The starting design is a 93-residue minibinder that lies against a largely helical, acidic face of its target, a DUF2383 domain-containing protein.

Target sequence: MSYQENYIKQLHTLLRLVTDSVEGYKSAAEHVDSTEYKDLFNNISRQRESIAAEFRERISGYGGNAEVESPDLMASLHRSWMGIKTAMTKKDDQAVMESCRNGDQALLDAFDDILQGDLLNNADLKTFIMDQRLKVNEVFLDLDDRYFKLFKKDPSI

Starting binder: MLSEEKKKEFRKIIKELIKELKEGTLTLEKVKEILNNKELKAFIPFLRLMYGKRLNTKRRKDIRDLIIFINRKAFKEFGRDDFLSNKEARKLQ

Backbone model:
Amino acid sequence: MSYQENYIKQLHTLLRLVTDSVEGYKSAAEHVDSTEYKDLFNNISRQRESIAAEFRERISGYGGNAEVESPDLMASLHRSWMGIKTAMTKKDDQAVMESCRNGDQALLDAFDDILQGDLLNNADLKTFIMDQRLKVNEVFLDLDDRYFKLFKKDPSI
Amino acid sequence: MLSEEKKKEFRKIIKELIKELKEGTLTLEKVKEILNNKELKAFIPFLRLMYGKRLNTKRRKDIRDLIIFINRKAFKEFGRDDFLSNKEARKLQ
């Protein structure tokens, strides 16, 4: 496998997971009761669309096929997001947010696996991937704190 | 893995780091020392996971802000990819 084929493969792995998070947050926004959280989840979905577009541009730059399987079917969502269907059926906002947390954690873990793996001295690609990871992680940590403030708050605080 | 004495020491260090962050006095030199201390680097996000279970939202938010600051500096100032992460924290169970 050539270096460029390896870069394209790693970028496709992340693109798929980012694309799954676009649909995951879009679905979450449709099914939470809170207008505040609907807006938050739609904003996160738009951020993930922007990140996905960056990955597609980089894949094309290496001569790869930027077209990825459409994530528009819930059955095609990554395993980490599968719980969102059950949470939506039960109208359980806490379970919806838990699914989003789990999905983003899996996405962050994938970023770390690729960054710690073999990018074959491609500093520009590594910098690009690190920058996207920072964007995802900052949103994830904010969401995670909002979740615990809302659903896990200790009355004795 | 970590002794209870080491955990107590690290909690004290983290409390001081949060104070320095809020005061704007947390230096790049200190950030580099944290990144080079494997156990402390893993313990910072580990402590956040513990507070999440205990629901002390103010302390959890302070540790979140510290994580964001350190990870931004690791990338922007030192070009490092060994970020503070929940994945590493879970190894300390």
């Amino acid at each position: 496998m050539s270096y460029q084929e390896n870069y394209i493969k790693q970028l496709h792995t992340l693109l798929r997971l980012v694309t799954d998070s676009v649909e995951g947050y879009k679905s979450a926004a449709e099914h939470v009761d809170s207008t505040e959280y609907k807006d938050l989840f739609n904003n996160i979905s738009r951020q993930r669309e922007s990140i996905a577009a960056e990955f597609r541009e980089r894949i094309s730059g290496y001569g790869g096929n930027a077209e990825v399987e459409s994530p528009d079917l819930m059955a095609s969502l990554h395993r980490s997001w599968m719980g969102i269907k059950t949470a939506m059926t039960k109208k359980d906002d806490q379970a919806v947010m838990e699914s989003c947390r789990n999905g983003d954690q899996a996405l962050l873990d994938a970023f770390d696996d690729i960054l710690q793996g073999d990018l074959l001295n491609n500093a520009d690609l590594k910098t690009f991937i690190m920058d996207q990871r920072l964007k995802v992680n900052e949103v994830f940590l904010d969401l995670d704190d909002r979740y615990f403030k809302l659903f896990k708050k200790d009355p004795s605080i | 893995m970590l002794s209870e004495e080491k955990k107590k020491e690290f909690r004290k260090i983290i409390k001081e780091l949060i104070k320095e962050l809020k005061e704007g006095t947390l230096t790049l030199e200190k950030v580099k020392e944290i990144l080079n201390n494997k156990e402390l680097k893993a313990f910072i996000p580990f402590l956040r996971l513990m507070y999440g279970k205990r629901l002390n939202t103010k302390r959890r938010k302070d540790i979140r802000d510290l994580i964001i600051f350190i990870n931004r500096k690791a990338f922007k100032e030192f070009g490092r990819d060994d970020f503070l992460s929940n994945k590493e924290a879970r190894k300390l169970q």

The binder's fourth helix provides much of the interface. Its Arg60, Arg64 and Arg72, with Arg48 from the third helix, form salt bridges across the target's Glu138, Asp142, Asp144 and Asp145, while Ile68 rests on target Glu138 and Leu141. Further along, binder Phe75 and Phe83 cover target Met130 and Leu134, and the fifth helix reaches target Gln105 and Asp113. Throughout, residues numbered above 100 are the target's and the rest are the binder's.

All structures and effects described here come from computational prediction, not from measurement.

## Trial 1: Position 83

Predicted binding of the target improves after the edit Phe83 to Leu. In this binder loop, phenylalanine lies against target Met130, Arg133 and Leu134, and leucine keeps Met130 and Arg133. Elsewhere, binder Ile67 picks up target Leu141, while Asp81 slips off Met130. A smaller hydrophobic side chain may fit this patch more easily, though the contacts don't clearly explain the gain. Leu83 is carried forward.

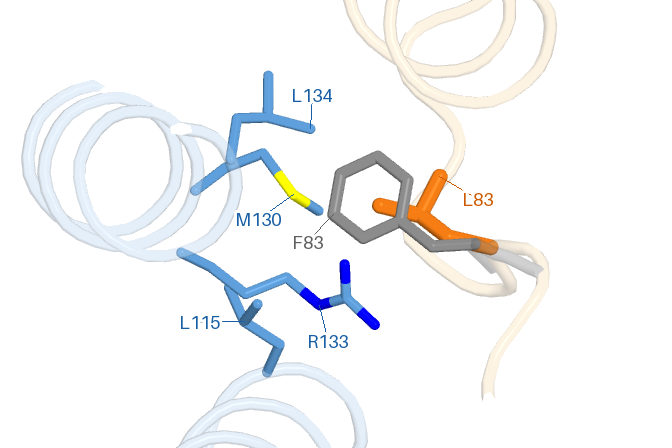
Phe83 to Leu, with the old side chain in gray, the new one in orange, and target Leu115, Met130, Arg133 and Leu134 in blue. Only one of the repeated predictions is pictured each time, with dashes for its possible hydrogen bonds; the description keeps to bonds found in a majority of the models.

## Trial 2: Positions 68 and 86

Taken together, Ile68 to His and Asn86 to Asp appear to strongly disfavor modelled binding. In the running best, Ile68 sits against target Glu138 and Leu141, and Asn86, on the fifth helix, hydrogen-bonds to target Gln105. The variant cannot be placed reliably on the target. A polar ring beside leucine could be the problem, as could an added negative charge near an acidic surface. Neither edit is kept.

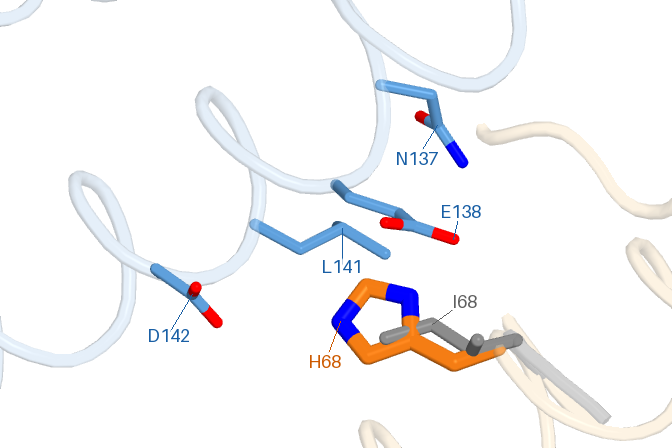
Ile68 to His beside target Asn137, Glu138, Leu141 and Asp142.

## Trial 3: Positions 51 and 75

With Tyr51 to Lys and Phe75 to Gln, the variant's predicted affinity increases. Loop position 51 makes no lasting target contact before or after. On the fourth helix, Gln75 gives up phenylalanine's contact with target Thr127, still leans on Met130 and Leu134, and adds a hydrogen bond to Asp131. Binder Asp81 also regains Met130, and the backbone of Leu84 now hydrogen-bonds to target Arg133.

Glutamine plausibly suits the border between a greasy patch and an acid, offering methylene groups to one and an amide to the other. Lys51 might also help through overall charge, so the credit can't be assigned. Both edits join Leu83 in the running best.

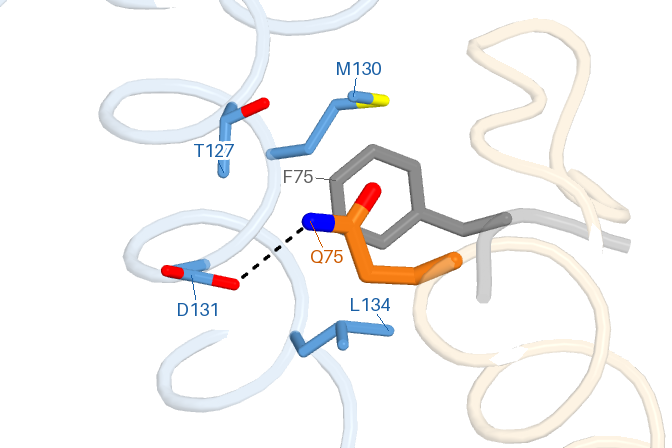
Phe75 to Gln among target Thr127, Met130, Asp131 and Leu134.

## Trial 4: Positions 68 and 80

The modelled interaction made by the variant with Ile68 to Phe and Arg80 to Glu loses a great deal of strength against the running best. Beforehand, Ile68 nestles against target Glu138 and Leu141, while loop residue Arg80 only grazes Met130. No dependable complex emerges afterward. The ring may be too bulky, or the charge reversal may weaken attraction to an acidic partner. Both edits are dropped.

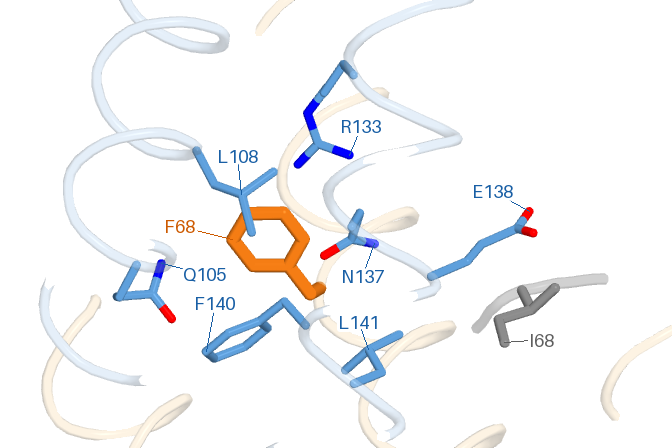
Ile68 to Phe, overlaid on the earlier design's pose, with target residues including Asn137, Glu138, Phe140 and Leu141.

## Trial 5: Position 84

Leu84 to His, when placed in the running best, shifts predicted binding sharply for the worse. This loop residue bonds to target Arg133 through its backbone, which histidine shares, so the contact alone doesn't explain why the variant's placement becomes uncertain. Perhaps the leucine side chain helps hold the loop in shape. Leu84 stays.

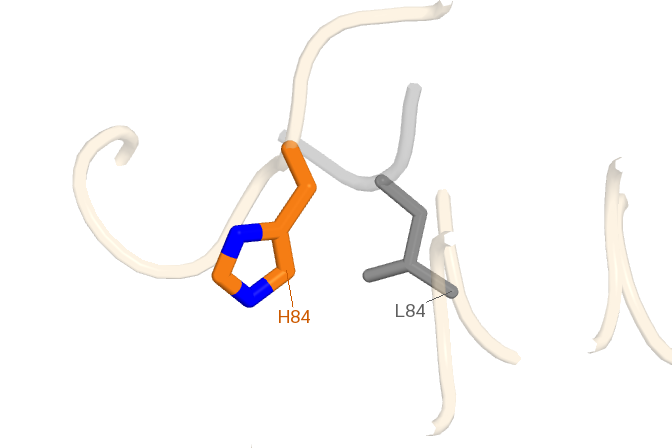
Leu84 to His, with no target residue near enough to be drawn.

## Trial 6: Positions 55 and 90

If Leu55 to Phe and Arg90 to Tyr are engineered into this binder, the target is expected to find it a far looser partner. In the running best, loop residue Leu55 brushes target Phe148, and Arg90 on the fifth helix forms a salt bridge with Asp109. The variant has no trustworthy docked structure. Tyrosine cannot replace that charge pair, which is a plausible cause, although extra bulk at 55 may contribute. Neither edit goes forward.

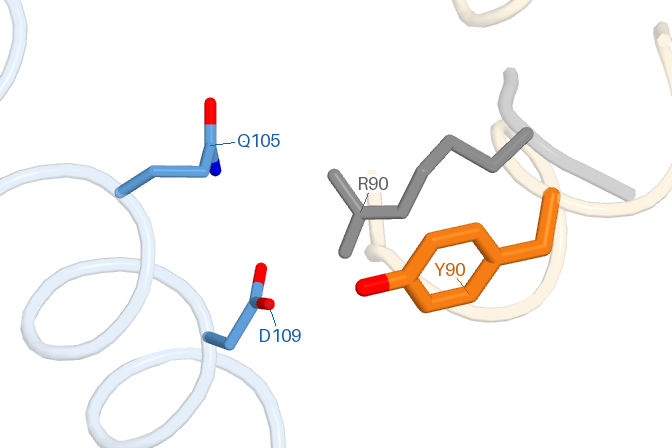
Arg90 to Tyr, superimposed on the earlier design's pose, near target Gln105 and Asp109.

## Trial 7: Positions 64 and 87

After Arg64 to Asn and Lys87 to Leu, computed binding deteriorates severely. Binder Arg64 lies across target Leu141 and pairs with Asp142 and Asp145, while Lys87 on the fifth helix pairs with Asp113. Neutral replacements remove charge complementarity in separate parts of the interface, which probably explains why no clear binding arrangement is found. The running best is unchanged.

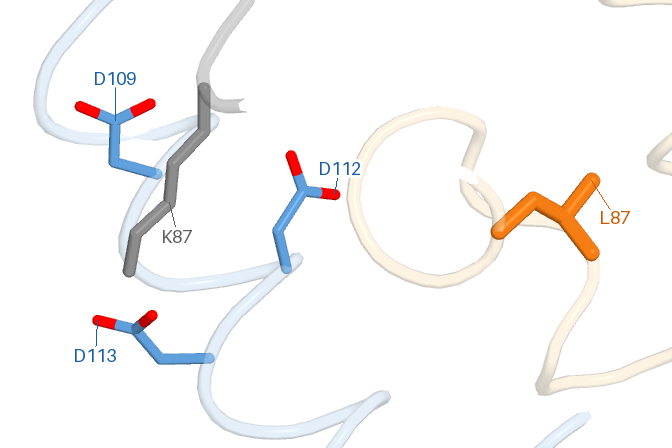
Lys87 to Leu, laid onto the earlier design's pose, with target Asp109, Asp112 and Asp113.

## Trial 8: Position 81

Taken on its own, Asp81 to Tyr appears to heavily disfavor predicted binding. The loop aspartate forms a salt bridge with target Lys126 and touches Met130, whereas the tyrosine variant settles into no reliable position. This corner of the site is positively charged, so a small acid likely suits it better than a large neutral ring. Asp81 is retained.

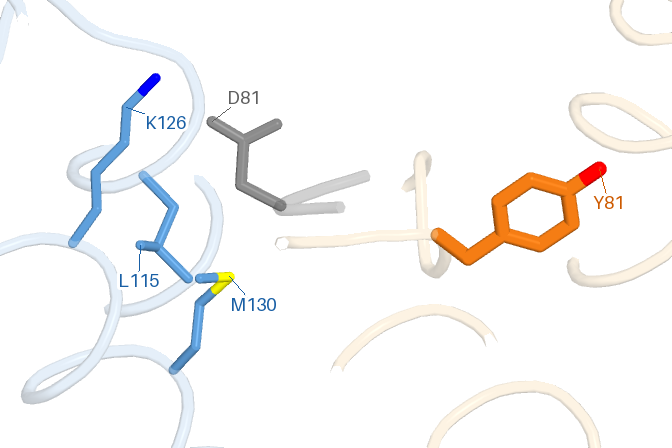
Asp81 to Tyr, overlaid on the earlier design's pose, beside target Leu115, Lys126 and Met130.

## Trial 9: Positions 85 and 90

With Ser85 to Asn and Arg90 to Asn, the variant's modelled affinity decreases steeply. Loop residue Ser85 only skims target Asp112 and Arg133, while Arg90 pairs with Asp109. The new complex is too uncertain to read contacts from. Losing the arginine is common to this trial and trial 6, which is suggestive, but each time another edit comes with it. The pair is discarded.

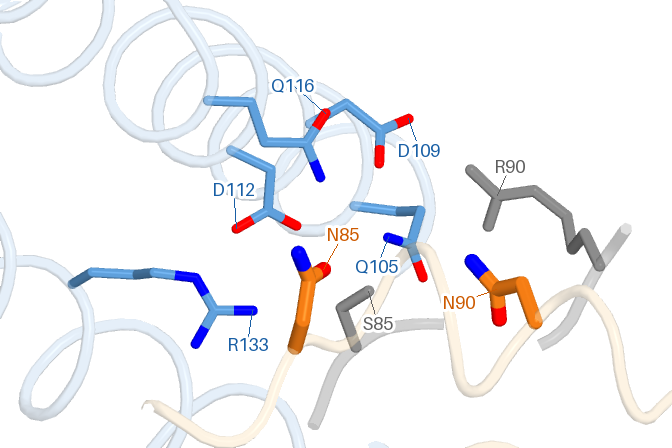
Arg90 to Asn and Ser85 to Asn, with target Gln105, Asp109, Asp112, Gln116 and Arg133.

## Trial 10: Position 86

The predicted interaction made by the Asn86 to Tyr variant is much weaker than that of the running best. Asparagine both rests against target Gln105 and hydrogen-bonds to it, and with tyrosine the binder finds no convincing fit. Tyrosine can hydrogen-bond too, but its hydroxyl sits much farther from the backbone, so the geometry probably doesn't carry over. The edit is not kept.

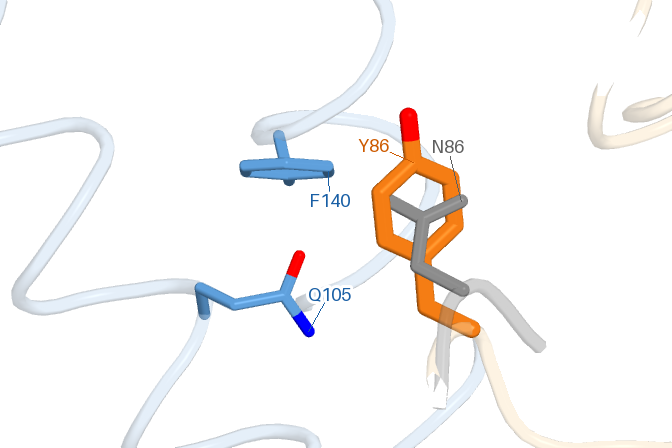
Asn86 to Tyr near target Gln105 and Phe140.

## Trial 11: Positions 64 and 87

Arg64 to Lys and Lys87 to His, when placed in the running best, shift computed binding very unfavorably. Lys64 keeps the salt bridge to target Asp142 but loses Asp145 and the packing against Leu141. His87 makes no stable contact where lysine pairs with Asp113. The binder also moves on the target, with Ile68 leaving Leu141 and the Leu84 backbone letting go of Arg133.

Positive charge alone may be insufficient at 64, since arginine's broad guanidinium group spans neighboring acids more readily than lysine's amine. The loss at 87 could matter just as much, however. Both edits are set aside.

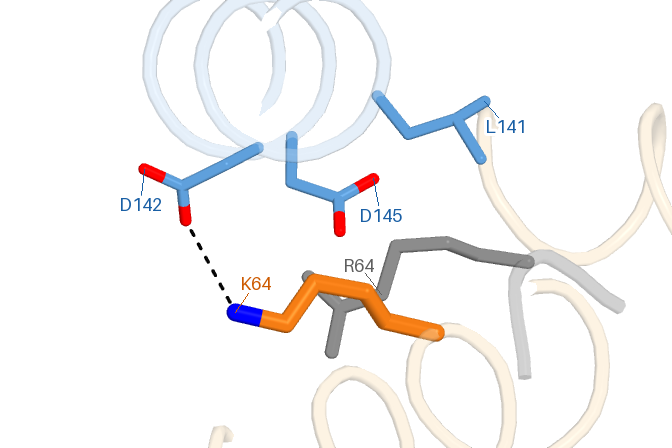
Arg64 to Lys facing target Leu141, Asp142 and Asp145.

## Trial 12: Position 48

If Arg48 to Tyr is built into this binder, the target is predicted to find it a much looser partner. Arginine reaches from the third helix to target Asp144 and Asp145. Tyrosine instead lies against Leu141 and hydrogen-bonds to its backbone. Elsewhere, binder Arg90 gains contact with Gln105, but Arg60 loses its bridge to Asp145 and Asp81 comes off Met130. The new neutral contacts apparently can't make up for the lost charge pairing, and Arg48 stays.

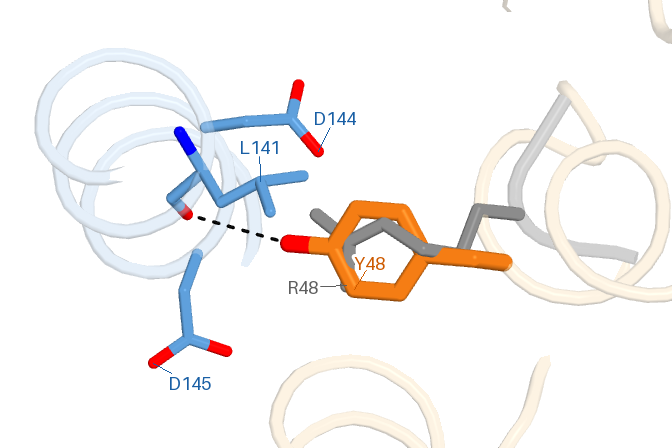
Arg48 to Tyr beside target Leu141, Asp144 and Asp145.

## Trial 13: Position 86

Modelled binding after Asn86 to Phe deteriorates greatly. Phenylalanine has no polar side-chain group to take over the hydrogen bond with target Gln105, and the variant's position on the target is unresolved. Together with the tyrosine result, this suggests that an aromatic ring fits poorly here, with or without a hydroxyl. The edit is dropped.

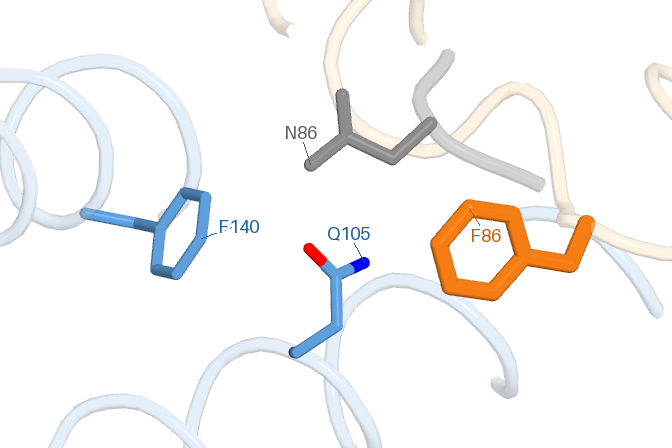
Asn86 to Phe, superimposed on the earlier design's pose, with target Gln105 and Phe140.

## Trial 14: Positions 64 and 81

Taken as a pair, Arg64 to Leu and Asp81 to Asn appear to strongly disfavor computed binding. Leucine might still reach target Leu141, but it cannot pair with Asp142 and Asp145. Asparagine keeps aspartate's shape but lacks the charge that attracts target Lys126. No credible complex results, and either lost charge could be responsible. Neither edit is adopted.

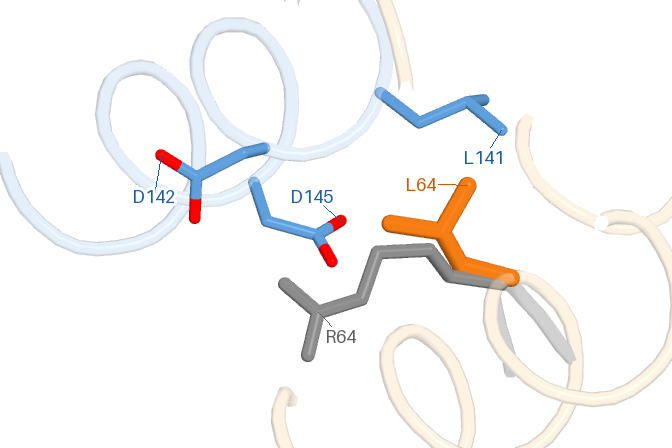
Arg64 to Leu, laid onto the earlier design's pose, near target Leu141, Asp142 and Asp145.

## Trial 15: Position 84

The Leu84 to Asp variant's predicted affinity decreases sharply. An acid might seem a natural partner for target Arg133, but the existing bond comes from the binder's backbone, and this variant has no well-defined bound arrangement. As with histidine, replacing leucine with something polar may unsettle the loop. Leu84 is retained.

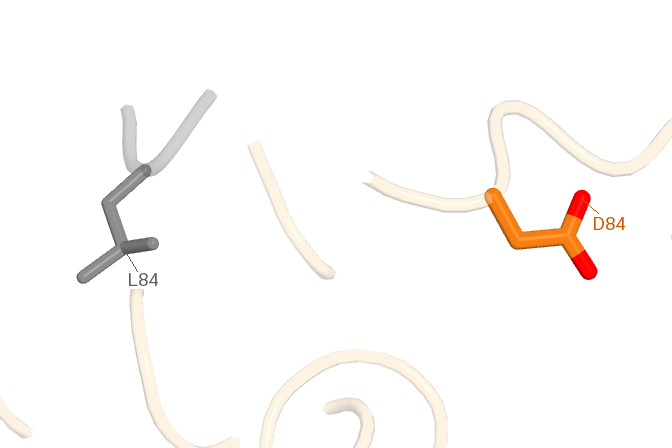
Leu84 to Asp, overlaid on the earlier design's pose, with no target residue close enough to show.

## Trial 16: Positions 55 and 86

With Leu55 to Asn and Asn86 to Ala engineered in, the target is expected to find this binder a far looser partner. Leu55 has only a glancing contact with target Phe148, while alanine removes the amide that bonds to Gln105. The variant cannot be docked with any certainty. That fits a need for asparagine at 86, though the polar edit at 55 may also do harm. Both are left out.

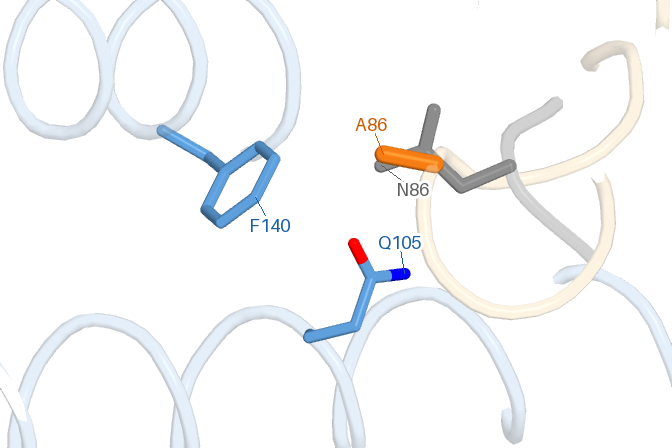
Asn86 to Ala, superimposed on the earlier design's pose, beside target Gln105 and Phe140.

## The best design and what the target wants

The overall best is the design from trial 3, carrying Phe83 to Leu, Tyr51 to Lys and Phe75 to Gln. Its modelled interface is confident, and its predicted binding is far better than the starting design's.

Final binder: MLSEEKKKEFRKIIKELIKELKEGTLTLEKVKEILNNKELKAFIPFLRLMKGKRLNTKRRKDIRDLIIFINRKAQKEFGRDDLLSNKEARKLQ

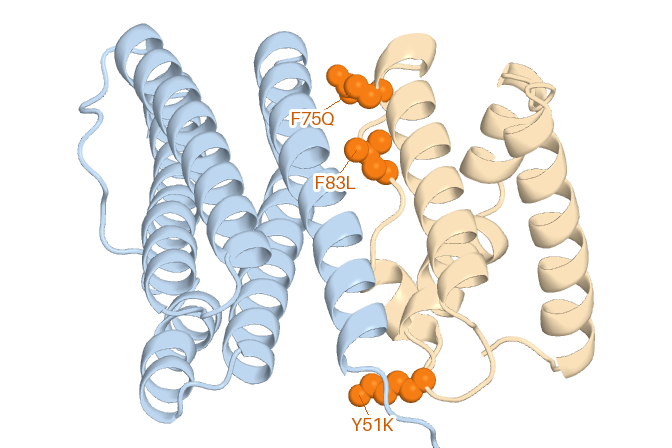
The whole final complex, with the target in pale blue, the binder in pale orange, and side chains that differ from the start as orange spheres.

The predictions favor a binder that matches the target's charges locally. That means arginines at 48, 60, 64 and 72 facing the acids from Glu138 to Asp145, Lys87 and Arg90 facing Asp113 and Asp109, and an acid at 81 for Lys126. Single edits support this at 48 and 81. The evidence at 64, 87 and 90 comes from paired edits, and at 60 and 72 from contacts alone.

Between the charges, the predictions favor moderately sized side chains: isoleucine at 68 against target Leu141, leucine at 83 by Arg133 and Leu134, and asparagine at 86 for Gln105. Glutamine at 75, tested only alongside Lys51, combines packing with a hydrogen bond to Asp131. Leucine is preferred at 84, even though only its backbone meets the target.

The edits to avoid, on these predictions, are those that trade a salt bridge for a neutral side chain, put an aromatic ring at 48, 81 or 86, or make position 84 polar.